# Sequence Changes and Predicted Binding in a Minibinder Against a Providencia Tail Fiber Assembly Protein

The target was a tail fiber assembly protein from Providencia; proteins of this family help phage tail fibers assemble. The sequence used may be one domain of it.

Target sequence: MTYFYSASFNSFYPSELKEDYVEAGTFPDDSVLVDDDVFLEFSQSIEGKIRVAGKNGFPKWANQPAPSKKELIEQAENEKQQRLIEAESHITILERKVKLGMATESDLNRLTEWEMYSVRVADTDTSFAPDVNWSEKPSDHQVQVT

The binder was a 77-residue minibinder.

Starting binder sequence: MEEIREAFEKLKNATPEQVNKAMFEFRAELLREAKERKKKGTKPTPEERRELEEMQKIIKKKFPNHGPANLPPIDAL

This is the structural model for those sequences.
Amino acid sequence: MTYFYSASFNSFYPSELKEDYVEAGTFPDDSVLVDDDVFLEFSQSIEGKIRVAGKNGFPKWANQPAPSKKELIEQAENEKQQRLIEAESHITILERKVKLGMATESDLNRLTEWEMYSVRVADTDTSFAPDVNWSEKPSDHQVQVT
Amino acid sequence: MEEIREAFEKLKNATPEQVNKAMFEFRAELLREAKERKKKGTKPTPEERRELEEMQKIIKKKFPNHGPANLPPIDAL
Repeated sequence: MTYFYSASFNSFYPSELKEDYVEAGTFPDDSVLVDDDVFLEFSQSIEGKIRVAGKNGFPKWANQPAPSKKELIEQAENEKQQRLIEAESHITILERKVKLGMATESDLNRLTEWEMYSVRVADTDTSFAPDVNWSEKPSDHQVQVT
Repeated sequence: MEEIREAFEKLKNATPEQVNKAMFEFRAELLREAKERKKKGTKPTPEERRELEEMQKIIKKKFPNHGPANLPPIDAL
């Protein structure tokens, strides 16, 4: 499978979808066909690196810029929301078991642990990001969420 | 929209080895939907728009360094 790369959008476009992008009006004018090894190298995640557009119209690696204070706080808020969503998924199932009279003693203990975790996460101050002290997740189980 | 939801779930749950294929499939479904709506002269309902915006938000957060960030714009649907 071959790809186009657009420096203006710093993005790869599968050649098999080009006609669909053109029809949608979203295929960049500066797109260039690249070798498969270019796509494979620059579509991966490398710690501390970001893909940027090179002056020659091809991708290159750059050092990831240090986040601003605002960006660090935003990242911490996003992390907070992810932790709250995870806790809510566990709590919802466990509460349903309690309502239906199906909860074991272990279920009641796990419900309490996730509820405590959720409250602690909600109360976590993110304004000092990246110095944020996240509460530890309950450690004694992996409840499958479906 | 059903096919888009299926492709989104595969991408959301994709392993690192699966991400490029799952991203391709998700883009293909979005482009197919855009083509159908253009033929019919329809636009996403407010509910569909919120659903697509949430999908885009999740994908950008989960895969900041994998594949392109330029999904077909929701406004082009």

No binding was measured here: the structures and every outcome below are computed predictions.

The site on the target combined a helical face (E16, L17, D20, Y21, E23), strand residues (S11, F12, Y13, P14, I50, R51) and nearby loops (M1, T26, Q44, S45). The binder met it mainly with its second helix. There, F24 lay against target M1, P14, E16 and L17; A28 touched L17; and L31 covered L17, D20 and Y21. K35 formed a salt bridge with target E23, and the K38 side chain hydrogen-bonded to the backbone of E23. N20 rested on F39. In the binder's C-terminal loop, N70 met S11 and P73 met T26.

Each design below was compared with the parent sequence, meaning the best design up to that point.

## 1. K40A + A69I

The predicted outcome of K40A + A69I was a complex with the target left unchanged. K40, on helix 2, had no steady target contact, and neither did A40. In the C-terminal loop, A69 had only grazed target S11, and I69 lost even that. With so little contact at stake, a neutral result was unsurprising. The parent sequence was kept.

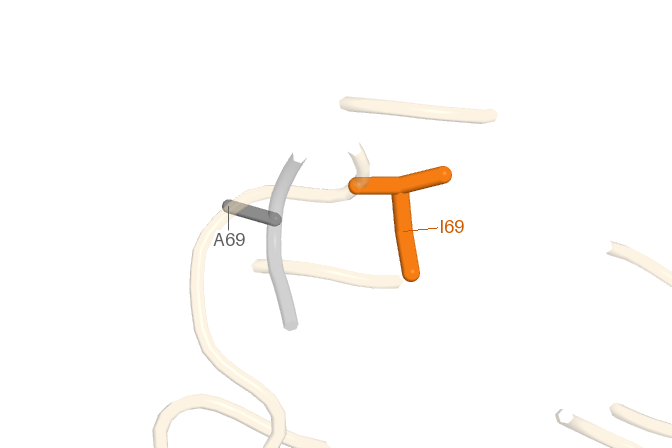
Close-up of A69I, with the old side chain in gray and the new one in orange; target residues would be blue, but none was close enough to be drawn. Here and below, any dashes link polar atoms that lie close in one sampled model; the text counts only contacts that most of the models share.

## 2. A69I

With A69I alone, the predicted association of the binder with the target seemed to hold. This time the larger isoleucine lay against target S11 and F12, where alanine had only brushed S11. The added nonpolar contact brought no predicted gain, and the contacts do not show why. The parent sequence stayed as it was.

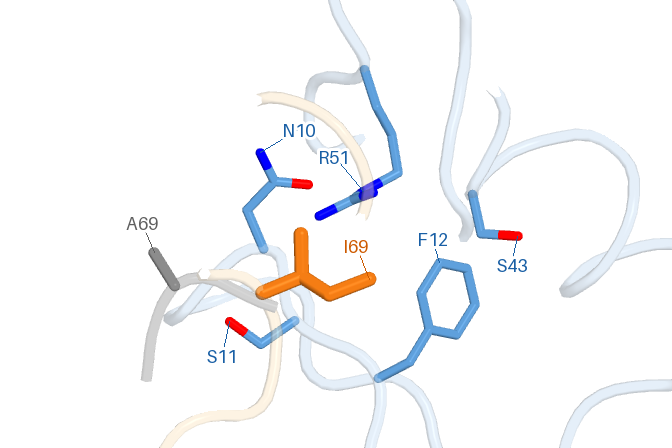
Close-up of A69I near target residues N10, S11, F12, S43 and R51.

## 3. N20Q

The N20Q variant was predicted to engage the target as strongly as the parent sequence did. Residue 20 sits on helix 2, and both asparagine and glutamine rested on target F39. The two share the same amide group and differ by one carbon in length, which probably explains the small effect. The mutation was not carried forward.

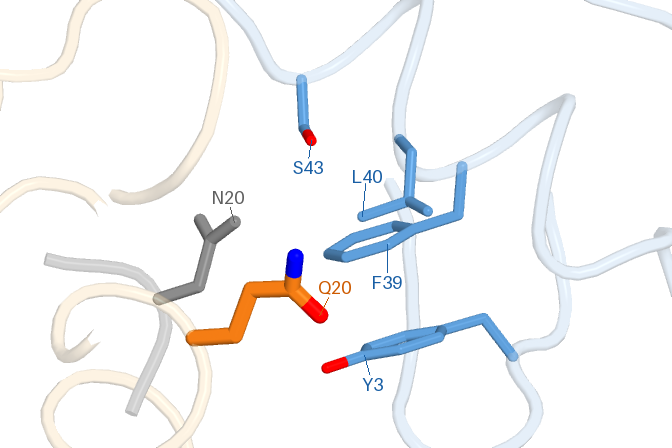
Close-up of N20Q near target residues Y3, F39, L40 and S43.

## 4. L31P

Relative to the parent sequence, L31P was predicted to disfavor complex formation with the target. L31, on helix 2, had covered target L17, D20 and Y21; for P31 the model gave no dependable placement. Proline tends to break helices, so the mutation may have disturbed the helix as well as removing leucine's nonpolar side chain. The parent sequence was retained.

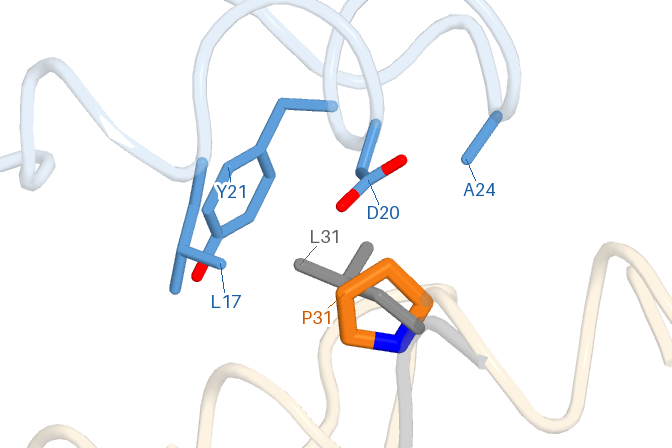
L31P laid onto the parent's pose, near target residues L17, D20, Y21 and A24.

## 5. F24A + R27M

Bearing F24A + R27M, the binder was predicted to bind the target less strongly. Both residues are on helix 2. F24 had lain against target M1, P14, E16 and L17, while R27 had only skimmed F12, P14, L17 and Y21. Neither replacement could be placed reliably. Loss of the large aromatic ring is a likely contributor, but the two mutations were not separated. Neither was kept.

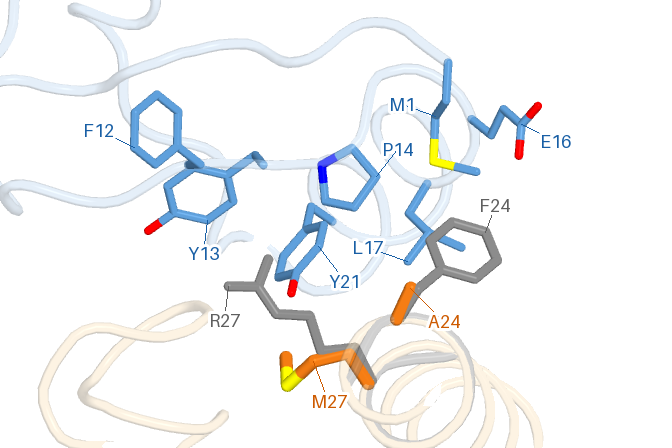
F24A and R27M laid onto the parent's pose, near target residues M1, F12, Y13, P14, E16, L17 and Y21.

## 6. H66A

The predicted outcome of H66A was an unchanged complex with the target. In its loop, H66 had made only light contact with target S43 and S45, and A66 made similarly light contact with S43 and R51. The imidazole ring was apparently doing little here, so its removal cost little. The parent sequence stayed in place.

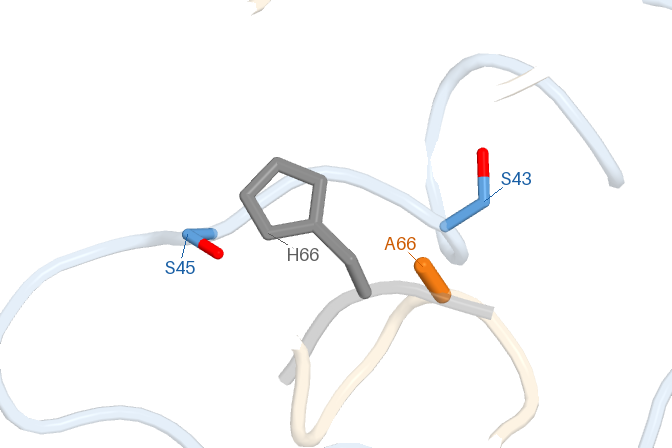
Close-up of H66A near target residues S43 and S45.

## 7. A28V + P68D

With A28V + P68D, the predicted association with the target seemed to hold. On helix 2, V28 kept alanine's contact with target L17. In the loop, P68 had touched nothing steadily, whereas D68 skimmed Y3, F12, P14 and F39. The neighboring G67 gained backbone hydrogen bonds to F12 and S43, and the N70 side chain gained one to the backbone of F9. Why these additions brought no predicted gain is not evident from the contacts. Neither mutation was adopted.

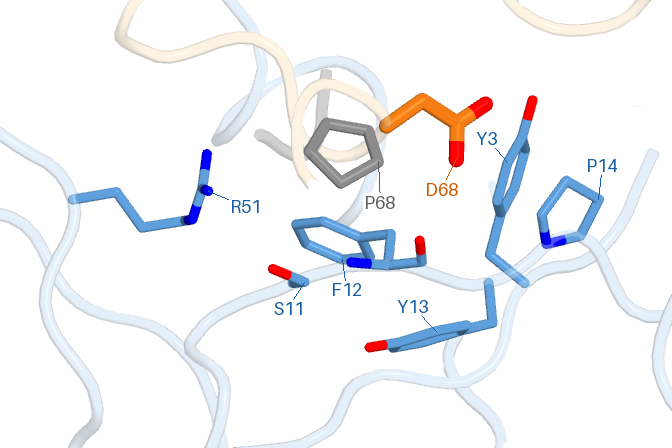
Close-up of P68D near target residues Y3, S11, F12, Y13, P14 and R51.

## 8. K61E + N65P

The K61E + N65P variant was predicted to engage the target less strongly than the parent sequence did. K61, on helix 3, had no steady target contact. N65, in the following loop, had lightly touched target S43, Q44, S45, K49, I50 and R51. Neither new residue had a trustworthy position. Proline's rigidity and lack of an amide side chain may have suited this loop poorly, though K61E could also have contributed. The parent sequence was kept.

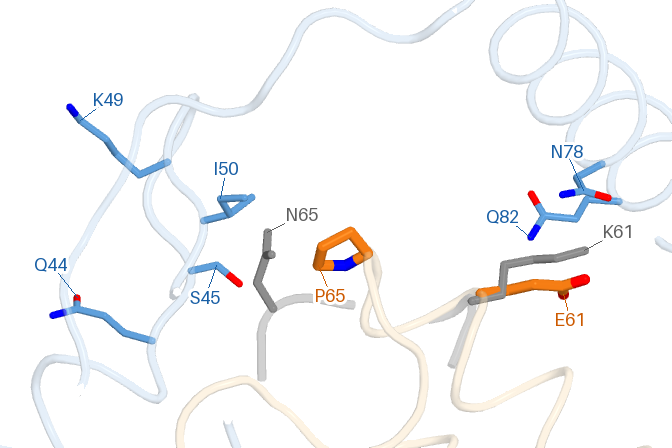
K61E and N65P laid onto the parent's pose, near target residues Q44, S45, K49, I50, N78 and Q82.

## 9. P68G + N70A

Relative to the parent sequence, P68G + N70A was predicted to favor complex formation with the target. Residue 68 had no steady contact before or after. N70 had sat against target S11; A70 instead sat against Y13, and its backbone hydrogen-bonded to Y21. A small nonpolar side chain may suit the aromatic Y13 better than a polar amide, but the contribution of P68G was not isolated. Both mutations were carried forward into a new parent sequence.

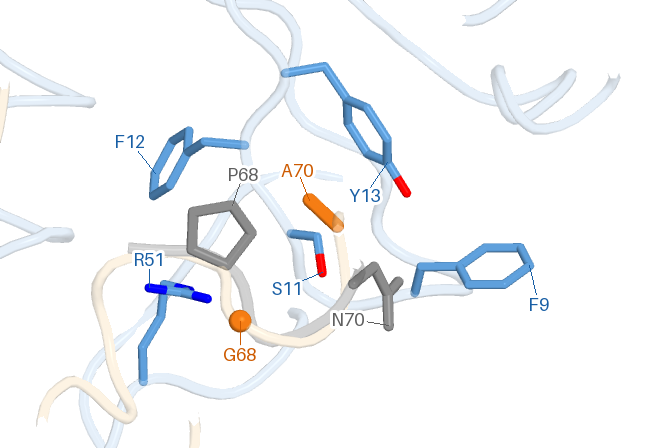
Close-up of P68G and N70A near target residues F9, S11, F12, Y13 and R51.

## 10. F24Y

Bearing F24Y, the binder was predicted to bind the target with unchanged strength. Y24 kept the contacts of F24 with target M1, P14, E16 and L17 and added a hydrogen bond to E16. Tyrosine retains the aromatic ring, which fits the preserved contacts; the extra hydrogen bond brought no visible benefit. The mutation was not carried forward.

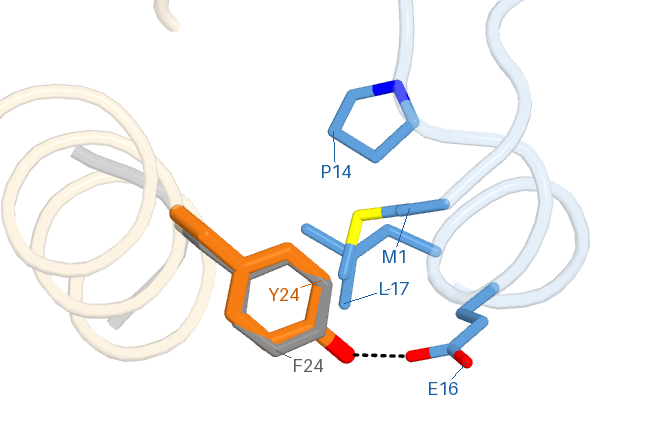
Close-up of F24Y near target residues M1, P14, E16 and L17.

## 11. K38G + A70N

The predicted outcome of K38G + A70N was a strongly destabilized complex with the target. The K38 side chain, on helix 2, had hydrogen-bonded to the backbone of target E23, which glycine cannot do. A70N restored the starting residue in the loop, in place of the alanine that had met Y13. Neither new residue was placed with confidence, and the large loss cannot be divided between them. The parent sequence was unchanged.

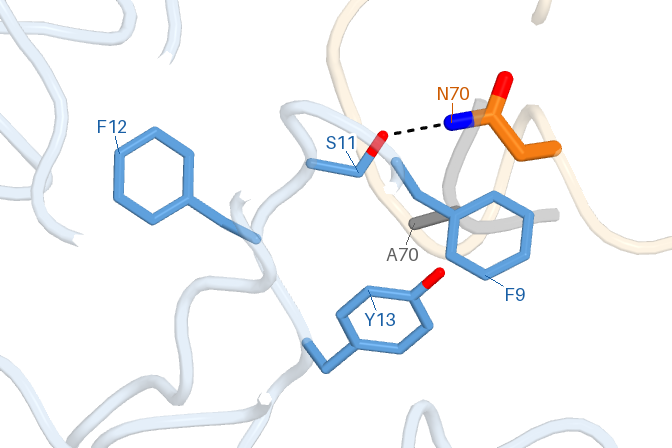
Close-up of A70N near target residues F9, S11, F12 and Y13.

## 12. N65K + H66S

With N65K + H66S, the predicted association with the target seemed to deteriorate sharply. In this parent, N65 lay against target S43 and W61, its side chain hydrogen-bonded to the backbone of Q44 and R51, and its own backbone hydrogen-bonded to R51. H66 rested on F39. The model offered no reliable position for K65 or S66. A positive charge near target K49 and R51 was probably unfavorable, although H66S may have shared in the loss. Neither mutation was kept.

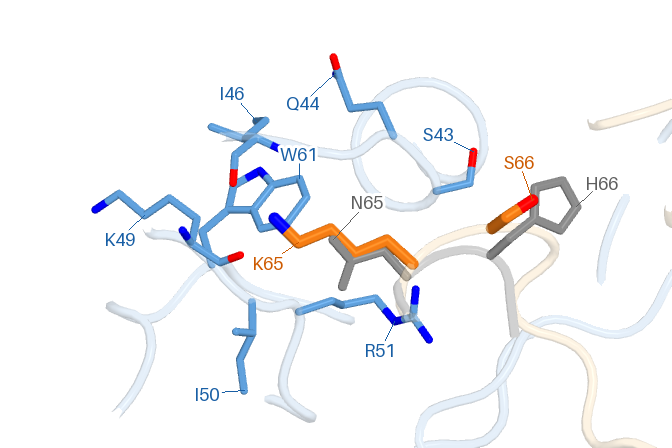
N65K and H66S laid onto the parent's pose, near target residues S43, Q44, I46, K49, I50, R51 and W61.

## 13. N65Q

The N65Q variant was predicted to engage the target more strongly than the parent sequence did. The Q65 side chain hydrogen-bonded to the backbone of target K49 in place of Q44 and R51, while its backbone kept the bond to R51. Contacts with S43 and W61 were lost. Elsewhere, R27 gained a hydrogen bond to Y21, G67 gained backbone hydrogen bonds to F12 and S43, and K35 lost a salt bridge with D20. Glutamine's extra length, with its amide intact, may explain the new reach. N65Q joined the parent sequence.

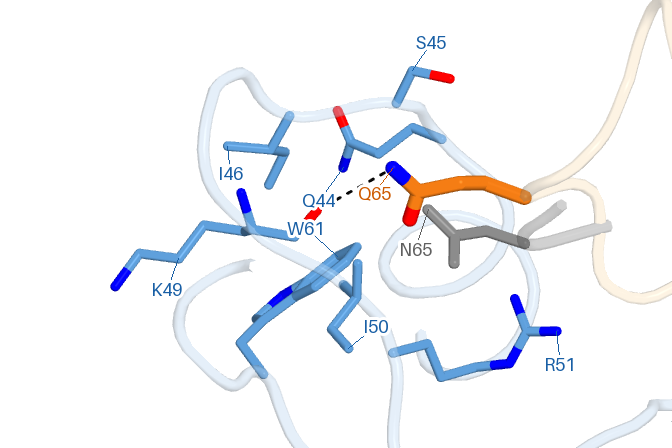
Close-up of N65Q near target residues Q44, S45, I46, K49, I50, R51 and W61.

## 14. F24K + K38L

Relative to the parent sequence, F24K + K38L was predicted to disfavor complex formation with the target by a large margin. Lysine replaced the ring that had lain against target M1, P14, E16 and L17, and leucine replaced the side chain that had hydrogen-bonded to the backbone of E23. Neither could be positioned dependably. Leucine cannot form that hydrogen bond and lysine has no aromatic ring, so either change could have hurt. The parent sequence was retained.

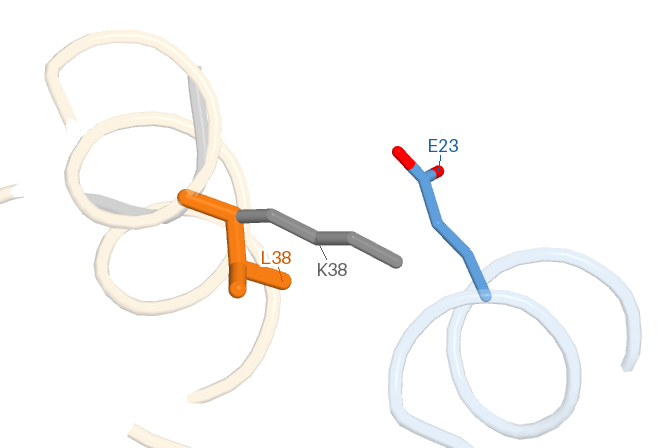
K38L laid onto the parent's pose, near target residue E23.

## 15. A69I

Bearing A69I, now in the newer parent, the binder was predicted to bind the target far less strongly. A69 had no steady target contact, and I69 had no dependable placement. The same mutation had been neutral in the starting sequence, so its effect depended on the surrounding residues. The extra bulk may have fitted the altered loop poorly, but the contacts do not explain so large a loss. A69 was kept.

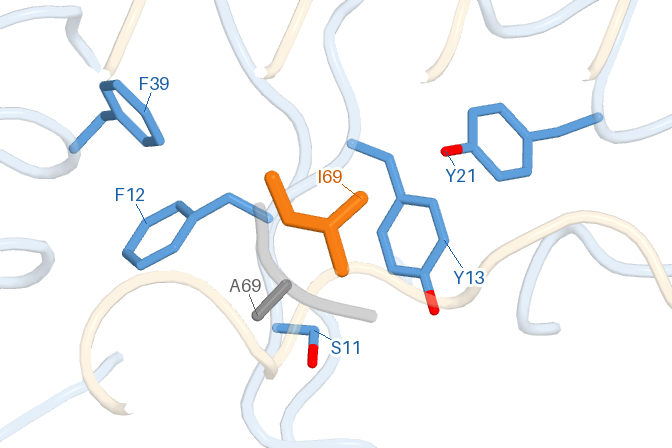
A69I laid onto the parent's pose, near target residues S11, F12, Y13, Y21 and F39.

## 16. F24Y + R27A

The predicted outcome of F24Y + R27A was a more stable complex with the target. Y24 stayed against target M1, P14 and L17 and hydrogen-bonded to E16. R27 had hydrogen-bonded to Y21 and to the backbone of F12; A27 only grazed L17 and Y21. P16 now met Q44, N20 hydrogen-bonded to S43, and Q65 lay against I50. In exchange, the backbone bonds from Q65 to R51 and from G67 to F12 disappeared, as did H66's contact with F39. The new contacts may have outweighed the losses, but neither mutation can claim the gain. Both were carried forward.

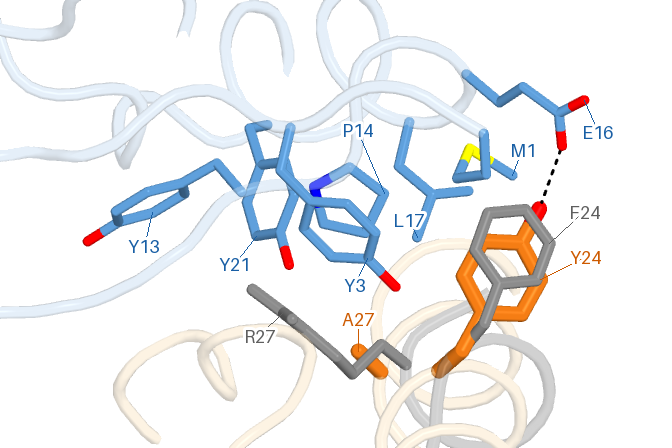
Close-up of F24Y and R27A near target residues M1, Y3, Y13, P14, E16, L17 and Y21.

## 17. N20V + P64A

With N20V + P64A, the predicted association with the target seemed to improve. V20 kept the contact with target F39 but gave up asparagine's hydrogen bond to S43. Residue 64, in the loop, had no steady contact in either form. The Q65 backbone bond to R51 returned and H66 met Q44, while P16 lost its contact with Q44. Nonpolar valine may suit aromatic F39 better than a polar amide, but P64A was not tested separately. Both mutations were adopted.

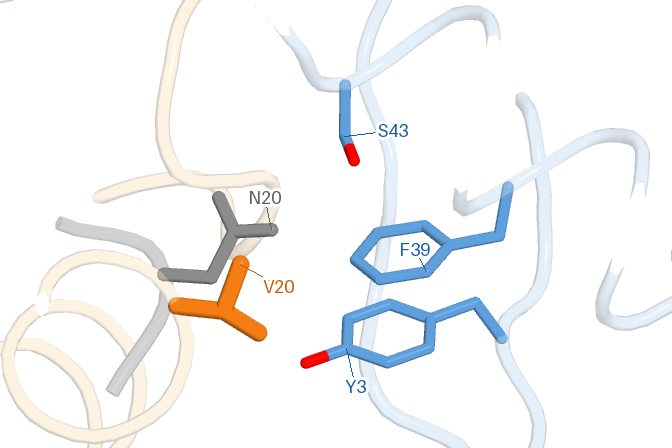
Close-up of N20V near target residues Y3, F39 and S43.

## Final design

The last design was the overall best, predicted to be far better than the starting sequence. It carried N20V, F24Y, R27A, P64A, N65Q, P68G and N70A.

Final binder sequence: MEEIREAFEKLKNATPEQVVKAMYEFAAELLREAKERKKKGTKPTPEERRELEEMQKIIKKKFAQHGGAALPPIDAL

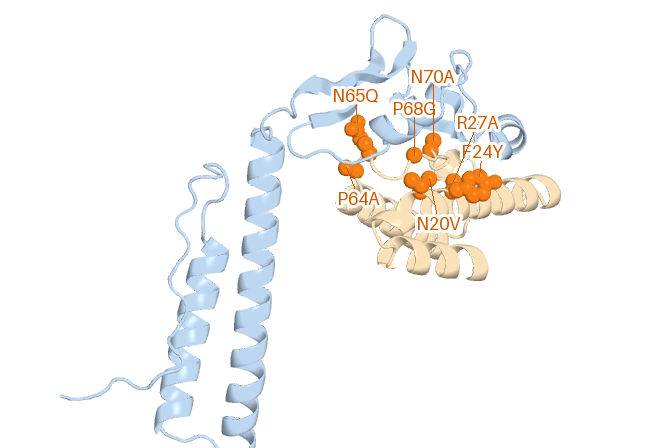
The whole final complex, with the target in pale blue, the binder in pale orange, and side chains that differ from the start as orange spheres.

## What this target wants from a binder

The predictions favored a helix laid along the target's E16–E23 face and a close-fitting loop beside its strands. At position 24, an aromatic side chain suited target M1, P14 and L17: phenylalanine and tyrosine performed alike when swapped alone, while alanine and lysine appeared only in losing pairs. Position 31 favored leucine over proline against L17, D20 and Y21. Lysine at position 38 looked worth keeping for its bond to the E23 backbone, since both replacements came with large losses, though never alone. Position 28 accepted a small nonpolar residue against L17.

Position 20 tolerated either amide against F39, and valine there was part of a gain. In the loop, position 65 favored an uncharged amide, with glutamine predicted to be better than asparagine; lysine and proline there accompanied losses. Position 70 probably favors small, nonpolar alanine near Y13, although every test of it included a second mutation. Alanine is the safer choice at position 69, where isoleucine went from neutral to strongly unfavorable as the surrounding sequence changed. Position 27 remains unsettled: methionine was in a losing pair and alanine in a winning one.

Overall, the predictions advise against proline within the contact helix, added positive charge near K49 and R51, and extra bulk in the adapted loop.